Mutating a minibinder against homogentisate 1,2-dioxygenase

The target was a Sphingomonas homogentisate 1,2-dioxygenase, possibly just one domain of it. Its site combined a strand open to backbone pairing with neighbouring loops and strands bearing both hydrophobic and charged side chains.

Target sequence: MVRFLPSMLEPLVAGIAAAVGVTHPANAAMQDPATDPGCANVRVAIPAELSHWSMRSPLTAGNAPRNAPVLAIGRAADLRLAPLGEVQPRIAPGKTPTPGSYAGLAMFQVALPGTYRVALGQRAWIDVIRGRSGVPSSAHTMGPRCTGVAKLVDFRLRPGRYVLQLTGAPAQTLPATIVRVK

Starting binder, 68 residues: MKVKIKDSTAPSGRVRVQITLESDEGRTLPVVVDGMMPLAEAYEIAFKVVEQSMDYPLEFKYNPKKPQ

Predicted starting complex, target first:
């Protein structure tokens, strides 16, 4: 099985001057198509399960489990995170967060057993927690470039109450959503 | 996996290149480059974006060495 076309599709490029001296800071919003110069003339379709991705509402993430707000499945939010040192995590993060990063907590309710997909607009570590136990992920991928979706991680969940714990985020605002995919 | 490619050039010189990847399971990733540029440049941009995004339509799986 061939994953993509052979080299016969190599473009004949006389010169590549499209990237004129980019001096913008790379750390702030590289997944936003408006601020990534490699995406200026590019449209990539948003994944179908994320058709709601652009319809985000502000949501202040919790800094402790007791004040984690609800992130409704099927709704997208611009999560406002806190500096990592101000957050009391539910469990030890599965990956050590970068110093100076942001973190936050939300909760969500699962009504139907199935596979749930967490999508983020920036790279951050995702823990999905039932009680005091982290649920292992069942699949993941990087988001398609130029869509504003940076990361997708799947979890097999049974009905119940879960905490979404996000750590290691590079910025205070983190777009996020949870959808059922199976 | 299928790859479909279309291009056009308007009388103004505006070009459009679309590359669509389709996995065996029917998942698609359409990538469109559209603008005032040489057609060859639009192709290079489109293939670069496709290359950087191709894992999405092909597989979405657990990697025990890097679980996220």
């Amino acid at each position: 099985m061939v994953r993509f076309l052979p080299s016969m599709l190599e473009p004949l490029v006389a010169g590549i001057a499209a990237a004129v001296g980019v001096t913008h800071p790379a750390n702030a919003a590289m997944q936003d198509p408006a601020t990534d110069p490699g995406c200026a003339n590019v449209r990539v379709a948003i994944p179908a399960e994320l058709s709601h991705w652009s319809m985000r509402s502000p949501l202040t993430a919790g800094n402790a489990p007791r004040n984690a707000p609800v992130l409704a499945i099927g709704r997208a939010a611009d999560l406002r995170l806190a500096p990592l040192g101000e957050v009391q995590p539910r469990i030890a993060p599965g990956k050590t967060p970068t110093p100076g990063s942001y973190a936050g907590l939300a909760m969500f309710q699962v009504a139907l057993p199935g596979t749930y997909r967490v999508a983020l607009g920036q790279r951050a570590w995702i823990d999905v927690i039932r009680g005091r136990s982290g649920v292992p992920s069942s699949a993941h991928t990087m988001g398609p470039r130029c869509t504003g979706v940076a990361k997708l991680v799947d979890f097999r969940l049974r009905p119940g109450r879960y905490v979404l714990q996000l750590t290691g985020a590079p910025a205070q605002t983190l777009p996020a959503t949870i959808v059922r995919v199976k | 996996m299928k790859v479909k490619i279309k291009d056009s050039t308007a009388p103004s010189g505006r070009v459009r290149v679309q590359i669509t990847l389709e996995s065996d399971e029917g998942r698609t990733l359409p990538v469109v480059v559209d603008g005032m540029m040489p057609l060859a440049e639009a192709y290079e941009i489109a293939f670069k974006v496709v290359e950087q995004s191709m894992d999405y339509p092909l597989e979405f799986k657990y990697n025990p060495k890097k679980p996220q």

The binder's third strand ran along target residues N41 to A45, its helix lay against target P144 and R145, and its tail reached target H140 and W125. Every structure and binding outcome described here was computed, not measured. Each mutant was made from, and compared with, the best design so far, called the parent. Mutations always refer to the binder.

1. R16N+S53R replaced an arginine near the like-charged target R43, and a helix serine that touched target P144 and hydrogen-bonded to the R145 backbone. The pair was predicted to destabilize the complex severely. No reliable binding mode emerged, but arginine may have been too bulky so close to the target backbone.

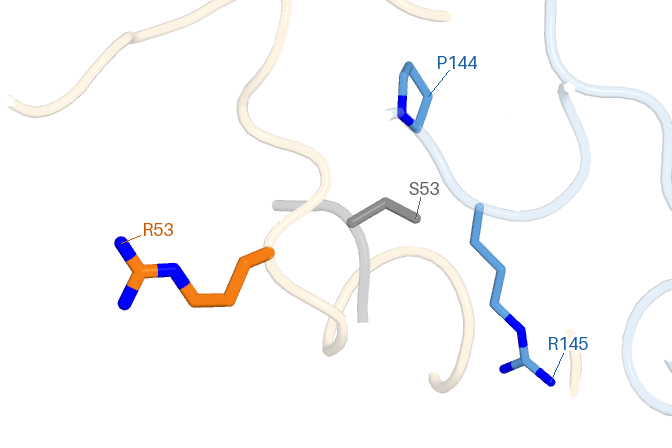
S53R beside target P144 and R145, with the old side chain gray, the new one orange and target residues blue. Dashes in these pictures mark polar contacts in a single prediction; the description keeps to bonds found in a majority of the models.

2. In V32R+V33N+E59T, the old V32 had paired backbones with target R43, V33 had grazed target N41 and V42, and E59 had brushed target T141. Strong destabilization was predicted, and the binder could not be placed with confidence. Putting an arginine against target R43 plausibly introduced charge repulsion.

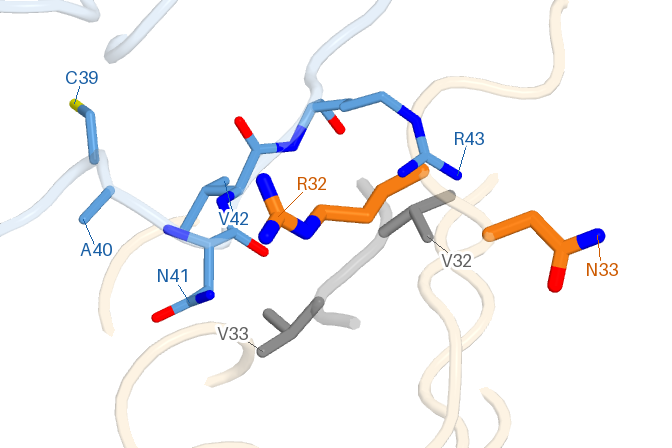
V32R+V33N overlaid on the parent's pose, alongside target C39 through R43.

3. Q18E+T20I changed two second-strand residues, neither in consistent contact with the target. It was predicted to stabilize the complex greatly and became the parent. The new residues made no lasting contacts either, so the interface offered no direct explanation. Elsewhere, binder R27 was no longer near the like-charged target R117, and binder L29 left target V44. Isoleucine suits strands and might have firmed up the fold.

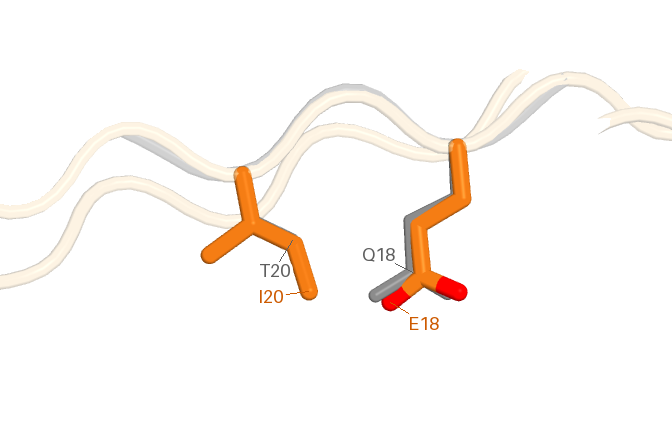
Q18E+T20I with the old binder overlaid on the new pose and no target residue near enough to draw.

4. F47V+Y56R removed two helix aromatics. F47 had no regular partner, whereas Y56 nestled among target P47, P144 and L152 and hydrogen-bonded to E49 and, through its backbone, T141. The modelled complex was heavily destabilized, leaving no trustworthy pose. Arginine probably suited that largely nonpolar patch poorly, though losing F47 could also have hurt the fold.

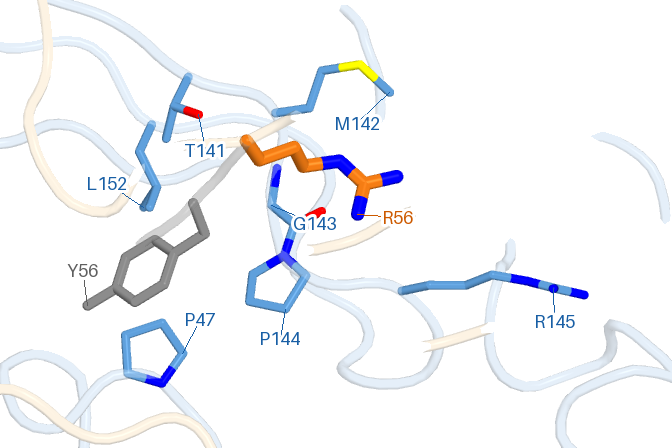
Y56R on the parent's pose, with target residues including P47, P144 and L152.

5. L29Y+E44W enlarged a strand leucine resting on target P144 and a helix glutamate with no persistent target contact. Together they were predicted to destabilize the complex sharply. Without a dependable pose the cause was unclear, although either ring might have crowded the interface.

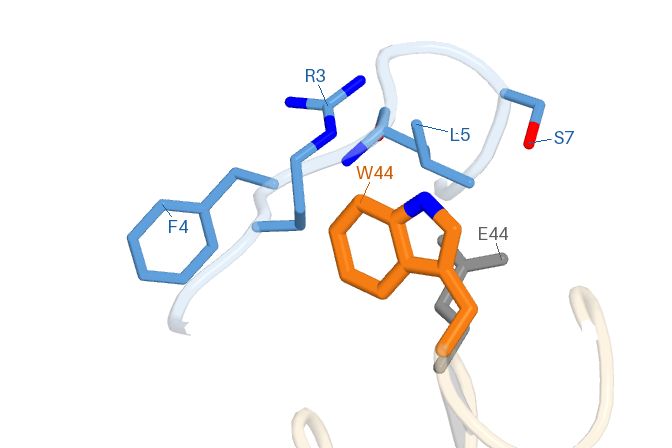
E44W on the parent's pose, near target R3, F4, L5 and S7.

6. K6E+D34E+E59N altered a lysine without a steady partner, an aspartate backbone-paired with target N41, and a glutamate skimming target H140 and T141. This mutant was predicted to stabilize the complex, and all three mutations were carried forward. E34 kept the pairing but lost another hydrogen bond to N41, while N59 stayed peripheral and E6 unengaged. These contacts did not explain the gain.

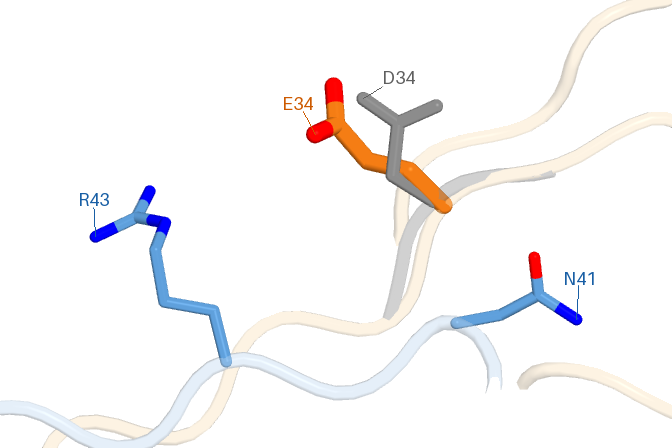
D34E next to target N41 and R43.

7. P30N+E34K+V49L changed the strand residues paired with target A45 and N41, plus a helix valine touching target V42. The prediction was a large destabilization, with no credible placement. Lysine near target R43 may have been repelled, but poorer packing at binder position 30 or 49 was also possible.

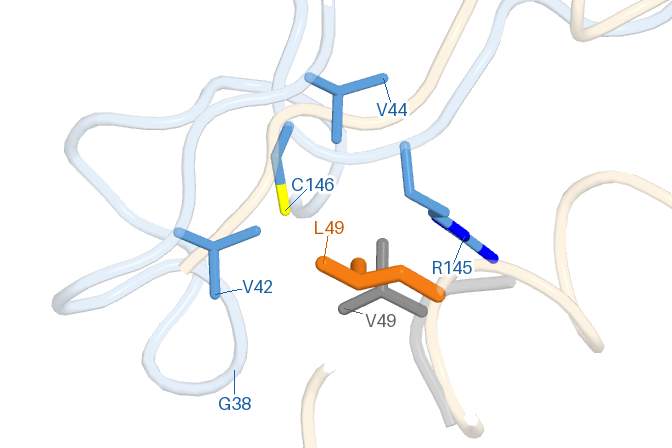
V49L on the parent's pose, with target G38, V42, V44, R145 and C146.

8. M37Q+Q52K+K61R replaced a methionine lying against target N41, a glutamine against target R145, and a lysine backbone-paired with target H140. The combination was predicted to destabilize the complex. R61 preserved the pairing, but Q37 only grazed N41, and K52 put positive charge beside R145. Repulsion and lost packing may have outweighed new contacts from binder V33 to target V42 and binder Q68 to target K151.

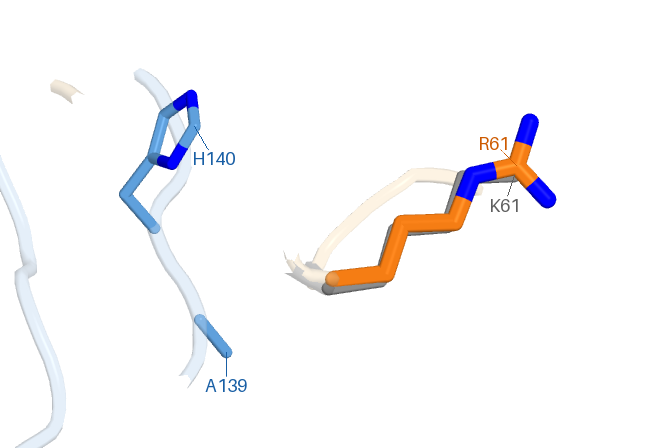
K61R by target A139 and H140, with the old binder overlaid on the new pose.

9. V31G+P67H removed a valine touching target V44 and a tail proline whose backbone hydrogen-bonded to target S137 and H140. Predicted stability fell steeply, and no convincing pose remained. Glycine offers no side chain for packing and favors strands poorly, while losing proline could have loosened the tail.

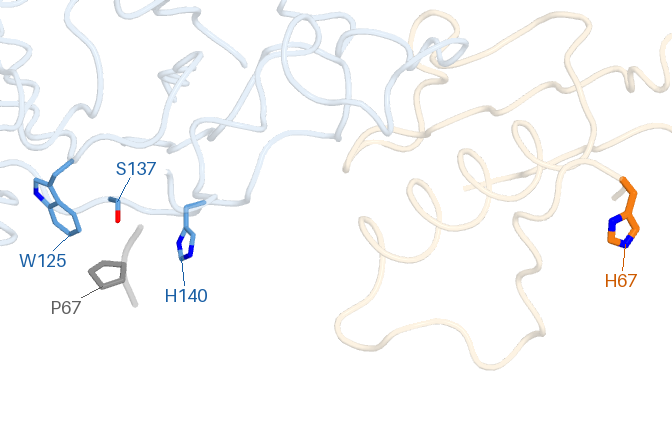
P67H on the parent's pose, beside target W125, S137 and H140.

10. S53R+Q68L changed the serine at target P144 and R145 along with the terminal glutamine, which contacted target W125, I126 and V153 and hydrogen-bonded to K151 and the I126 backbone. This was predicted to destabilize the complex greatly, and the pose was uncertain. Leucine cannot make side-chain hydrogen bonds, but S53R, shared with mutant 1, might have sufficed to cause the loss.

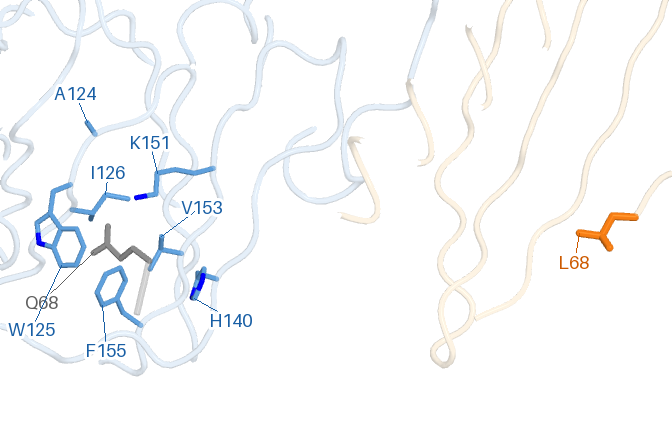
Q68L on the parent's pose, among target residues including W125, I126, K151 and V153.

11. In P30V+Q52E+N59F, the old residues had respectively paired with target A45, leaned on target R145, and brushed target H140 and T141. Predicted stability was essentially unchanged, so the parent stayed. V30 retained the A45 contacts, E52 added a salt bridge to R145, and F59 scarcely reached H140. Any benefit from the bridge was apparently small or offset.

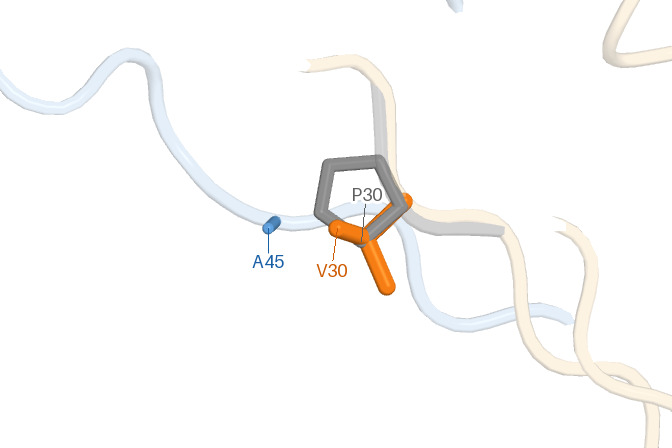
P30V at target A45, with the old binder overlaid on the new pose.

12. L29A+V31F shrank the leucine on target P144 and enlarged the valine on target V44. A major destabilization was predicted, without a reliable arrangement of the two chains. Phenylalanine may have overfilled the space beside the paired strands, and alanine may have given up useful packing.

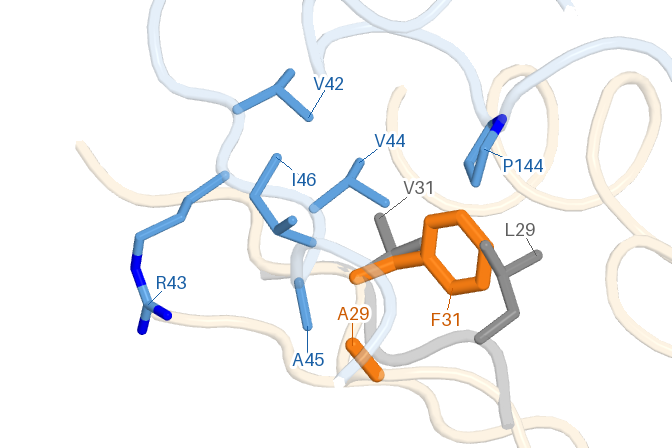
L29A+V31F on the parent's pose, with target V42 through I46 and P144.

13. P30I+Q52E replaced the proline paired with target A45 and the glutamine against target R145. It was predicted to stabilize the complex and became the parent. I30 kept the A45 contacts, E52 formed a salt bridge with R145, and binder E34 gained one with target R43, while binder L29 left target P144. Since mutant 11 also carried Q52E, the difference presumably lay in having isoleucine rather than valine, in keeping N59, or both.

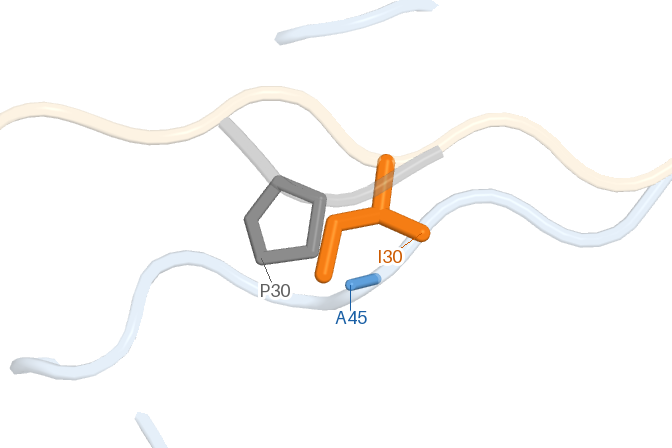
P30I against target A45.

14. I5K+E34D changed an isoleucine that just reached target R3 and the glutamate bonded to target N41 and R43. The complex was predicted to be about as stable as before, and the parent was retained. The binder shifted, K5 found no steady partner, and D34 kept the backbone bonds to N41 without the salt bridge. That suggested the bridge to R43 was dispensable.

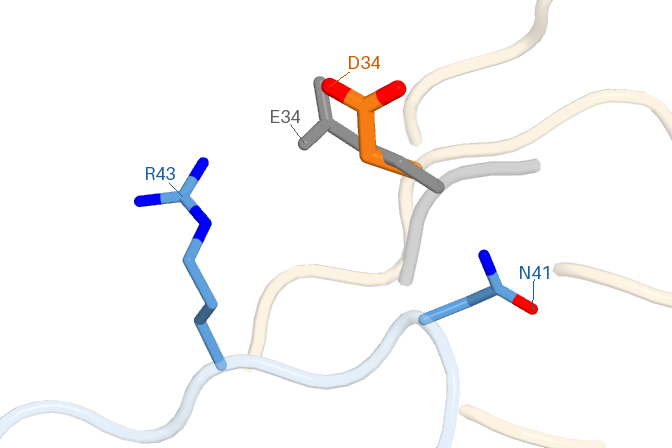
E34D beside target N41 and R43.

15. S53T+K61R made conservative swaps at the serine against target P144 and R145 and the lysine paired with target H140. They were predicted to destabilize the complex strongly. Both positions kept their contacts, but the binder moved. Its Q68 gained contact with target K151, while its V31, D55 and P67 lost contacts with target V44, T141 and S137, respectively. Threonine's extra methyl may have displaced the helix, although K61R, also present in mutant 8, could not be cleared.

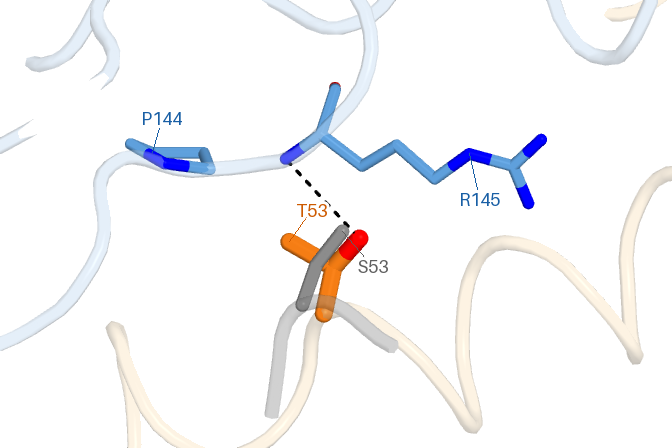
S53T next to target P144 and R145.

16. V31Q+K48Y+S53I replaced the valine on target V44, a helix lysine without regular target contact, and the serine at target P144 and R145. The computed complex was far less stable and had no well-defined pose. Likely contributors were a polar side chain facing V44 and a branched one in the serine's place.

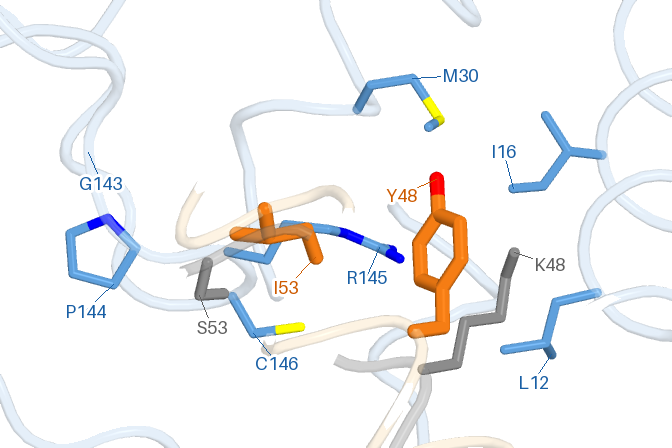
K48Y+S53I on the parent's pose, with target residues including L12, I16, P144 and R145.

The best design overall was mutant 13, carrying K6E+Q18E+T20I+P30I+D34E+Q52E+E59N. Its complex was predicted to be far more stable than the starting one.

Final sequence: MKVKIEDSTAPSGRVRVEIILESDEGRTLIVVVEGMMPLAEAYEIAFKVVEESMDYPLNFKYNPKKPQ

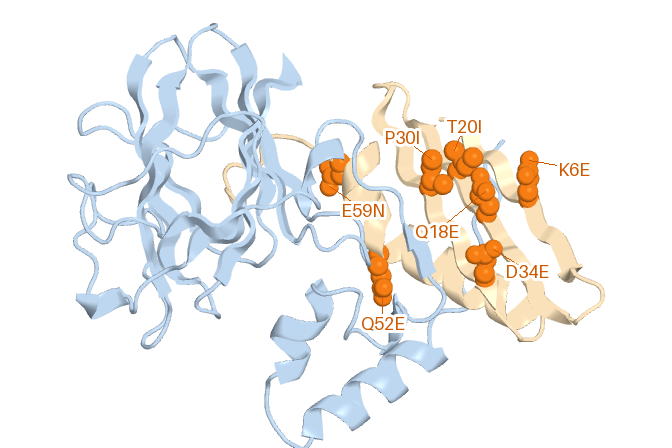
The whole final complex, with the target pale blue, the binder pale orange and side chains changed from the start as orange spheres.

The predictions favored a binder whose positions 30, 32 and 34 paired backbones with target A45, R43 and N41. That strand did best with isoleucine at 30, valines at 31 and 32, and either acidic residue at 34. On the helix, the favored set was valine at 49 against target V42, glutamate at 52 facing target R145, a small serine at 53, and tyrosine at 56 for both packing and hydrogen bonding. In the tail, K61, P67 and Q68 supplied hydrogen bonds, while F60, never mutated, lay among target residues including R117, H140 and L152. Away from the interface, E18 and I20 together brought a large predicted gain.

The predictions disfavored mutants that added positive charge near target R43 or R145, enlarged binder S53, or replaced binder L29, V31, Y56, K61, P67 or Q68. Because every mutant combined mutations, these preferences for individual positions remained inferences.